# A minibinder against a DUF3006 protein, side chain by side chain

The target was a DUF3006 domain-containing protein from Bacillaceae: MRKFIVDSIENELVTLLSKENEMEQVVVARSDFQENITDGDVIEATINEKCKVDSYKILDDETTTLKKKNEELLKKILNKNKH

The starting design was a minibinder of 77 residues: DLELLRTFNRAMIAFRRRAREVRDPGEVDFLIRSLEDYYADTMEEGAGASPEVRAEIRNIFDMTRRRLKERAARLRQ

The site had a helical side, where the target's L66, L73, L74, I77 and L78 offered a hydrophobic surface. It also had a side made of strands and loops, carrying the acidic D7, E10, E22 and D39 along with M23. The binder's arginine-rich helix 1 touched both sides. Its helix 2 lay against the end of the target helix, and its helix 3 reached the target's E10, M23 and D39.

Each binding verdict was computed from the interface of a predicted structure, and nothing was measured. Every mutant was built on the best design up to that point, the working design, and compared with it.

## The target's helix end and the loop at E22

The first mutant combined S34A and D37A in binder helix 2. S34 had rested against target N81, which D37 only grazed. The pair was predicted to be harmless. Both alanines made only faint contact, while binder F15 picked up target L78, so neither polar side chain appeared essential. The working design stayed as it was.

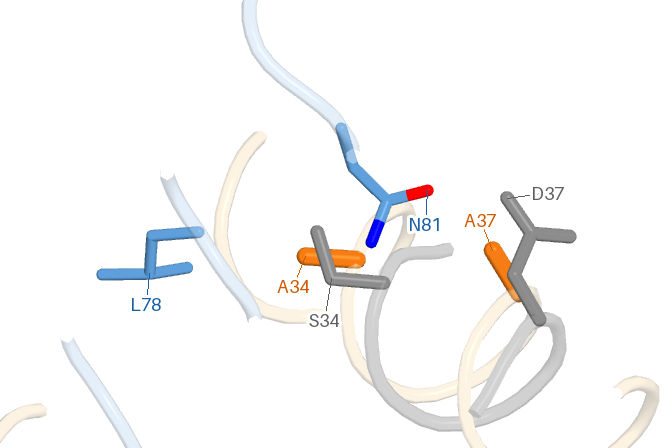
S34A and D37A near target L78 and N81, with old side chains in gray, new ones in orange and target residues in blue. Throughout, dashed lines are the polar contacts of just the one model drawn; only those that persist from model to model count as bonds in the text.

Next, S34T added a methyl group to that same serine beside target N81. Predicted binding hardly changed, and serine was retained. Threonine touched target L78 as well as N81, but binder L31 lost its contact with L78, so one contact may simply have replaced another.

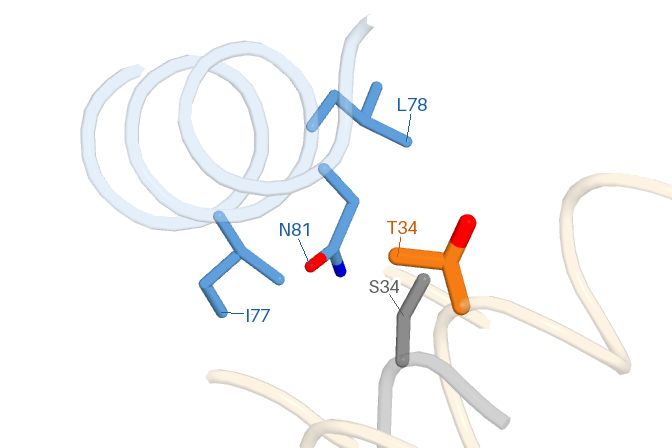
S34T beside the target's I77, L78 and N81.

Over on helix 1, R6V replaced an arginine that only brushed target E22. This mutant was about as likely to bind, by the model, and was set aside. Valine leaned on E22, and binder R67 gained a salt bridge to target E10. The arginine at position 6 had apparently contributed little, despite the opposite charge nearby.

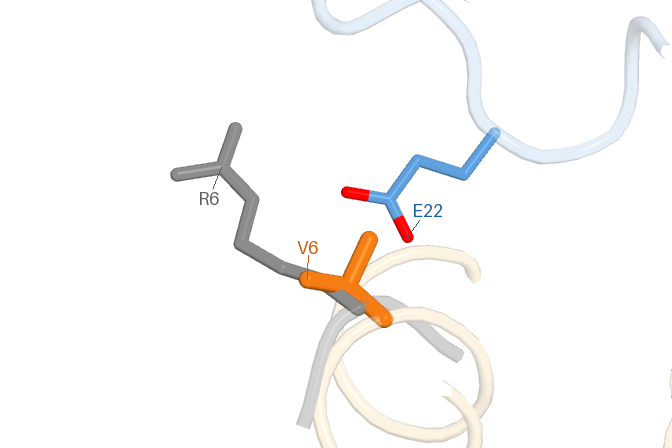
R6V next to the target's E22.

R6S exchanged the same loosely engaged arginine for serine. The mutation was predicted to boost binding. Serine made a hydrogen bond to target E22, which suggested that a short hydroxyl side chain met the carboxylate in a way that arginine had not and valine could not. R6S entered the working design.

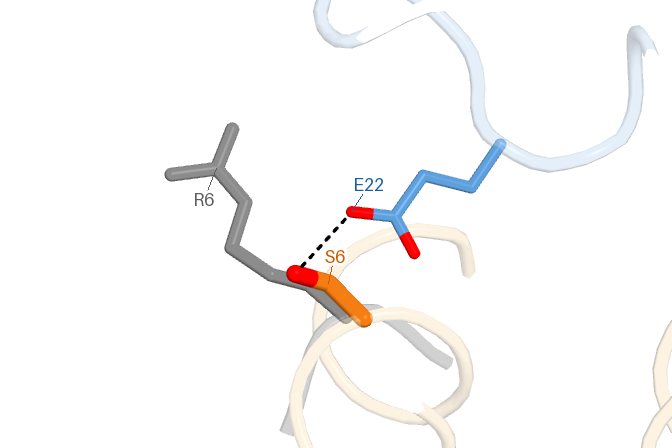
R6S with the target's E22.

## The middle of binder helix 1 and the interface edges

R10K changed a helix 1 arginine that formed a salt bridge with target E22 and lay along target L66 and N70. By the model, the mutant was far less likely to bind. Lysine kept the salt bridge but lost the packing, the binder shifted, and its I13 came away from target D39 and G40. Charge alone, it seemed, could not reproduce the fit of arginine.

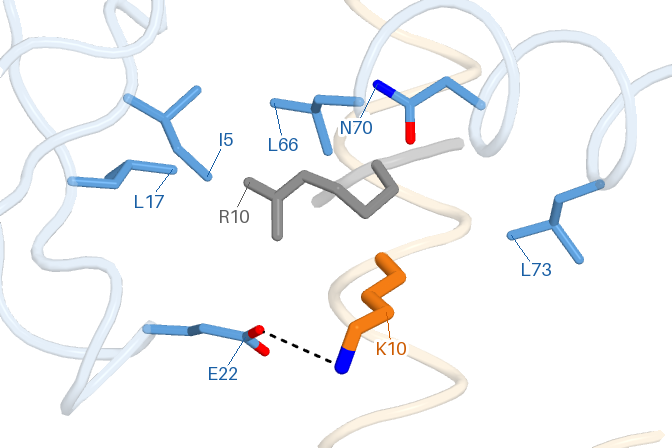
R10K among the target's I5, L17, E22, L66, N70 and L73.

Further along helix 1, R16H and R17W came together. R16 had hydrogen-bonded to the backbone of target D7 and made salt bridges to D7 and D39, while R17 just reached target K67. The pair was predicted to diminish binding. Histidine kept only the backbone bond. Tryptophan also bonded to that backbone and spread over target I5, G40, L66 and N70, but the binder moved and its S6 let go of target E22. The lost salt bridges, the added bulk or both could have been responsible.

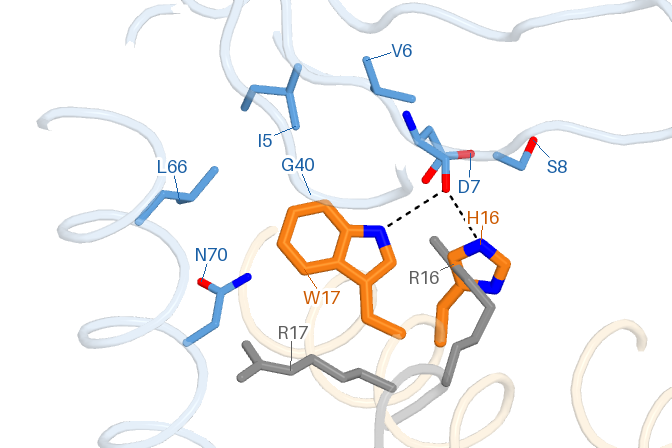
R16H and R17W with target residues including I5, D7, G40, L66 and N70.

Back on helix 2, S34Q lengthened a serine that now only skimmed target L78 and N81. The prediction was that this would be harmful. Glutamine made fuller contact with both target residues, so the contacts did not explain the loss, though restraining a long, flexible side chain may have carried a cost.

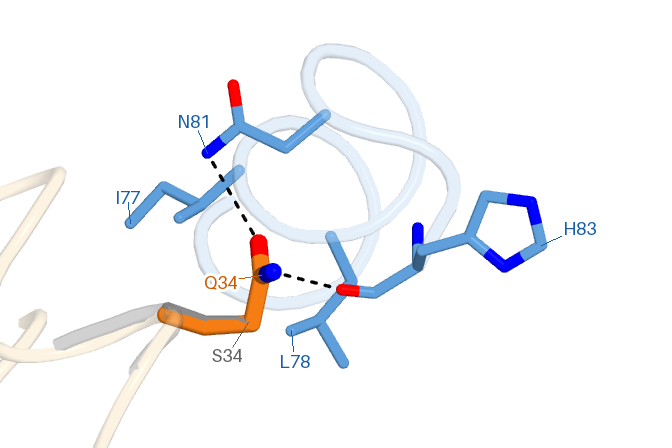
S34Q near the target's I77, L78, N81 and H83.

R10L put a hydrophobic residue in place of the arginine spanning target E22, L66 and N70. Predicted binding fell sharply. Leucine lay against target L66, K69 and N70 but offered E22 nothing. One reading was that a bulky group here needed arginine's particular combination of shape and charge.

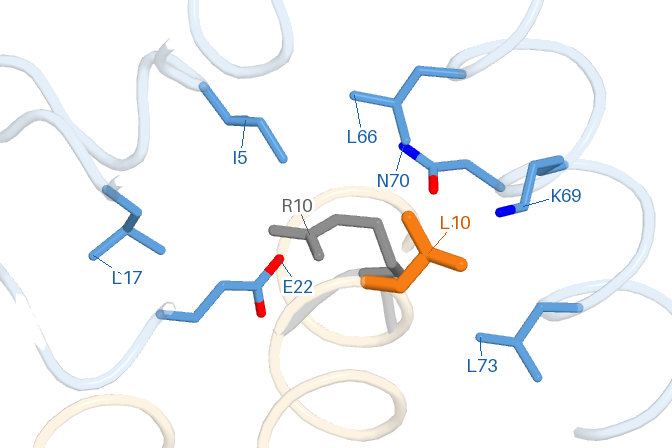
R10L with target residues including E22, L66, K69 and N70.

At the start of helix 1, L2N replaced a leucine that sat against target N21 and M23. Binding became less likely, by the model. Asparagine kept only a trace of contact with N21, and binder I13 lost target G40. The smaller, polar side chain was probably a poor partner for the target's methionine.

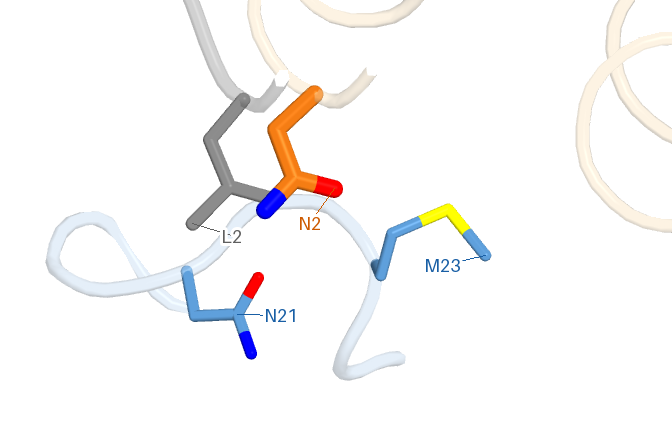
L2N beside the target's N21 and M23.

The next mutant paired S6K with A14H, both in helix 1. S6 had hydrogen-bonded to target E22, and A14 had nestled against target N70 and L74. Together the mutations were predicted to be very harmful. The binder could not be placed reliably, so there were no new contacts to read. Histidine may have been too large for the alanine's space, but its effect could not be separated from the loss of serine.

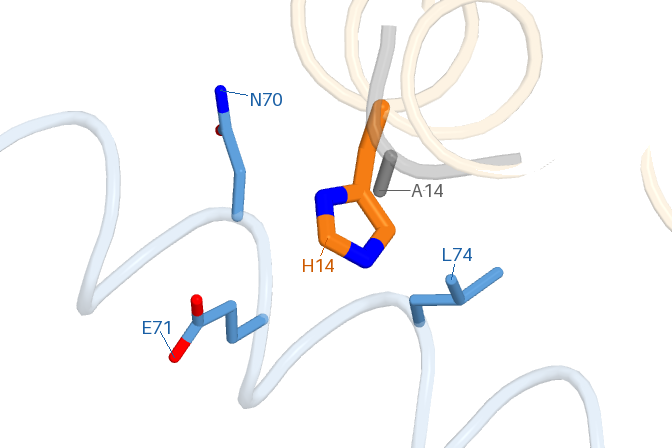
A14H with the target's N70, E71 and L74.

R10T brought a short, branched residue to the position where arginine met target E22, L66 and N70. It was predicted to diminish binding. Threonine touched target L73 instead, and binder N9 left target L17 and E22 for a hydrogen bond to target D7. That rearrangement apparently failed to repay what was lost. The working design still carried only R6S.

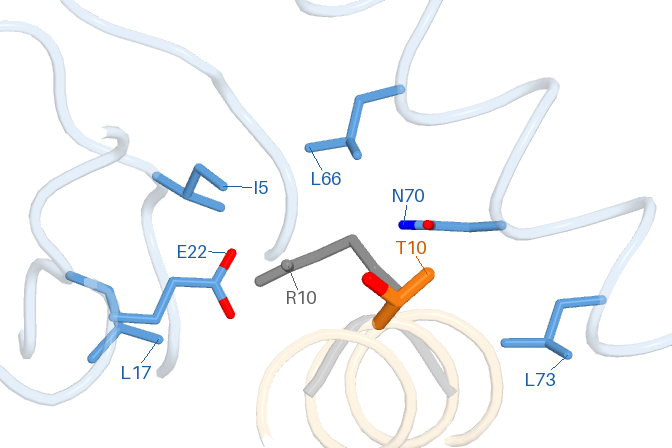
R10T with target residues including L17, E22, N70 and L73.

## Around the target's N70 and M23

Then came R10G together with V53Y. The first removed the side chain that reached target E22, L66 and N70, and the second replaced a helix 3 valine that scarcely met target M23. This mutant was more likely to bind, by the model, and both mutations were carried forward. Glycine only grazed N70, tyrosine settled against M23, and binder R17 and R67 gained salt bridges to target E71 and E10, respectively. Aromatic rings often pair well with methionine, and glycine may have let the helix seat differently, but neither mutation was tested alone.

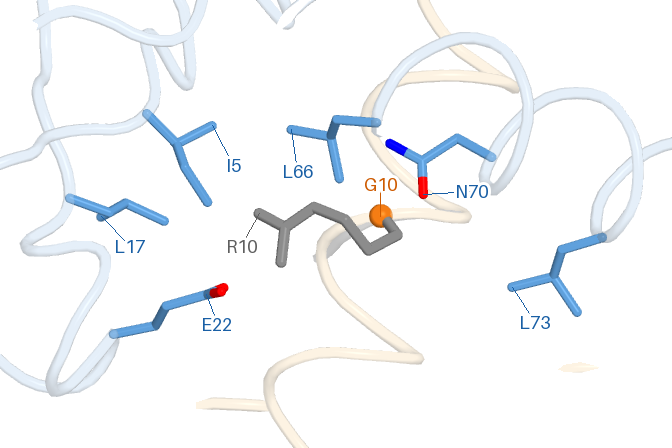
R10G with target residues including E22, L66 and N70.

L5D and F30I followed. L5, in helix 1, had covered target E22 and M23, and F30, in helix 2, had rested on target N81. The combination was predicted to be harmful. Aspartate made only slight contact and isoleucine none that persisted. Placing an acid beside target E22 was plausibly unfavorable, although losing the phenyl ring could also have mattered.

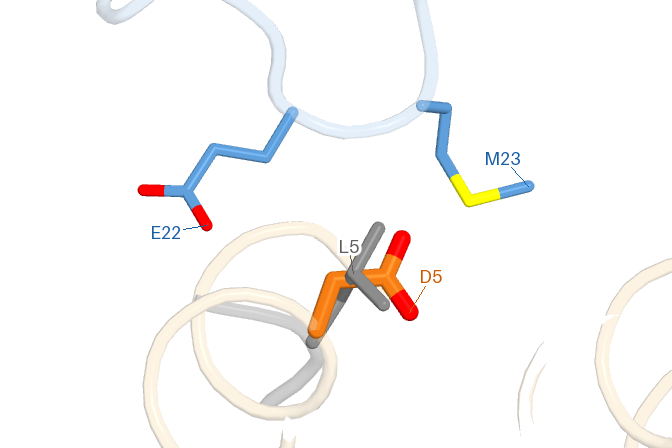
L5D next to the target's E22 and M23.

In helix 1, G10Y and I13V altered the glycine near target N70 and an isoleucine lying against target D39. The model made this mutant much less likely to bind. Tyrosine reached target I5 and L66 and hydrogen-bonded to target E22, and valine still touched D39. However, binder L2 and L5 lost contacts with the target loop, and binder E21 drew close to the like-charged target E71. The large ring may have made its contacts at its neighbors' expense, though valine's share was unknown.

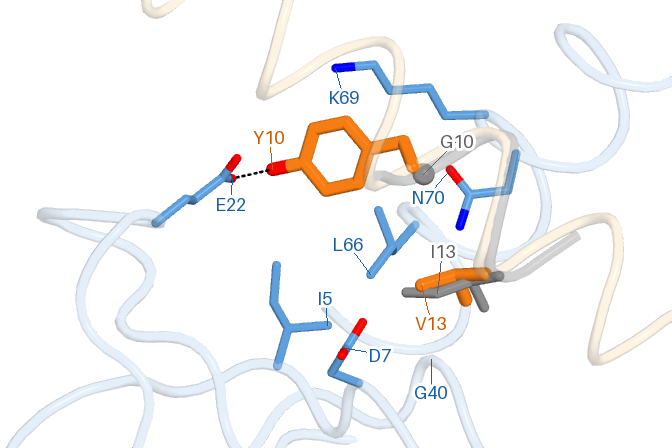
G10Y and I13V with target residues including I5, D7, E22 and L66.

G10S was then combined with S34Q. The glycine had lightly touched target N70, and S34 now hydrogen-bonded to target N81. Predicted binding diminished. The new serine bonded to N70, and glutamine kept the N81 bond while pressing on target L78, but binder R17 and R18 lost their salt bridges to target E71. Because S34Q had been unfavorable alone, the loss could not be pinned on G10S.

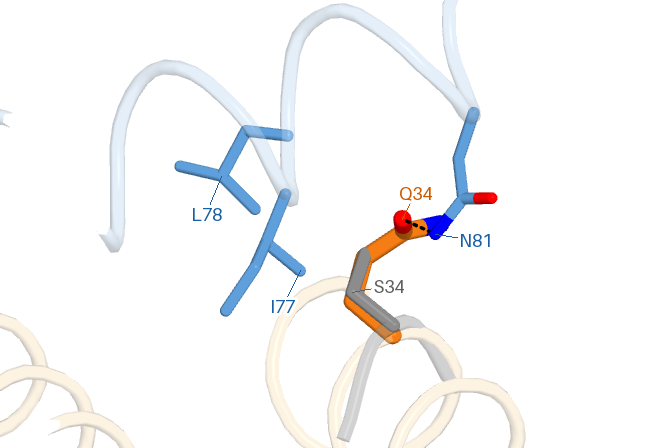
S34Q beside the target's I77, L78 and N81.

## Charged patches at the target's D7, D39 and K80

With the working design still holding R6S, R10G and V53Y, I13N put an amide in place of the isoleucine against target D39. It was predicted to be harmless, but brought no gain and was not kept. Asparagine maintained that contact and hydrogen-bonded to the backbone of target D7, while binder R18 lost its salt bridge to target E71. Those changes may have canceled out.

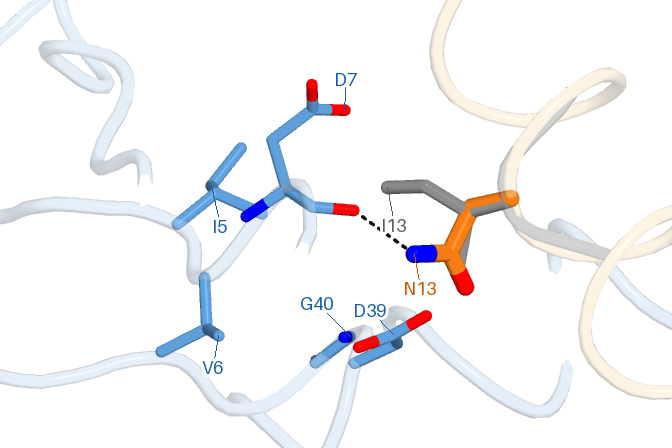
I13N among the target's I5, V6, D7, D39 and G40.

On helix 2, D41A removed an aspartate that formed a salt bridge with target K80. By the model, binding was about as likely as before, and the aspartate stayed. Alanine had no lasting contact with the target. The ion pair was perhaps worth little, as often happens where water competes for both charges.

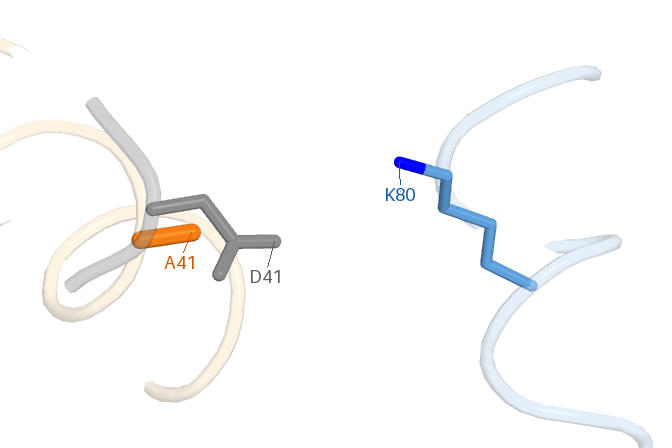
D41A near the target's K80.

I13R placed a positive charge where the helix 1 isoleucine had leaned on target D39. It was predicted to boost binding greatly, and it joined the working design. Arginine lay along target I5 and D7 and formed a salt bridge with D7, while binder N9 regained target L17. Asparagine had restored that N9 contact too, without benefit, so the likelier explanation was arginine's ability to cover a hydrophobic residue while pairing with an acid.

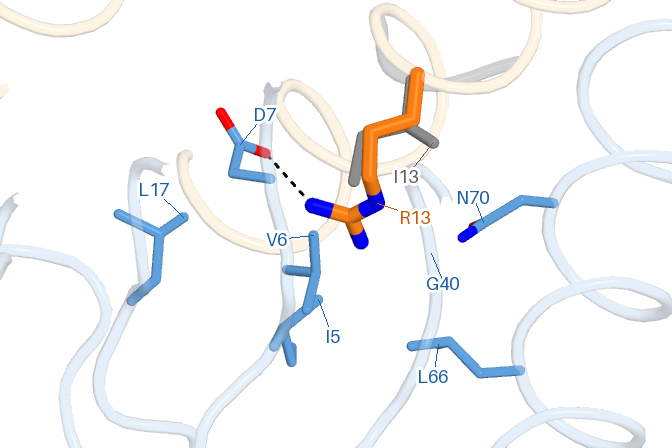
I13R with target residues including I5, D7, L17 and G40.

## The whole interface

The best design overall carried R6S, R10G, I13R and V53Y. Its interface was modelled with confidence, and it was predicted to be far more likely to bind than the start.

Its sequence was: DLELLSTFNGAMRAFRRRAREVRDPGEVDFLIRSLEDYYADTMEEGAGASPEYRAEIRNIFDMTRRRLKERAARLRQ

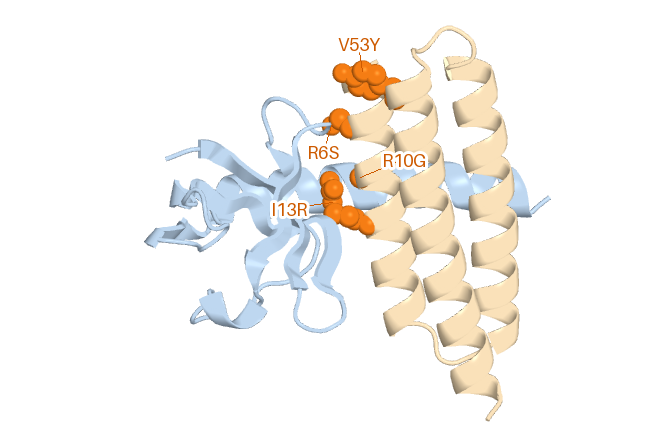
The whole final complex, with the target in pale blue, the binder in pale orange and side chains that differ from the start as orange spheres.

So what did this target want from a binder? The predictions favored a helix 1 with arginines at positions 13 and 16, facing the target's acidic D7 and D39, and a small hydrogen-bonding serine at position 6 for target E22. They favored hydrophobic cover for target M23 from binder L2, L5 and Y53, with the tyrosine supported only in combination with glycine at position 10. Against the target's leucine-rich helix, the modelled complex placed small binder residues at 11 and 14 and large hydrophobic or aromatic ones at 15, 30, 31 and 38, though none of these was varied alone.

The predictions disfavored replacing the binder's R10 with lysine, leucine or threonine, and they disfavored asparagine at position 2 and glutamine at 34. Paired mutations also cast suspicion on bulky rings at 10, 14 and 17, an acid at 5 and loss of the charge at 16. Extra contacts alone were a poor guide, and the predictions favored side chains that matched their patch of the target without dislodging the rest of helix 1.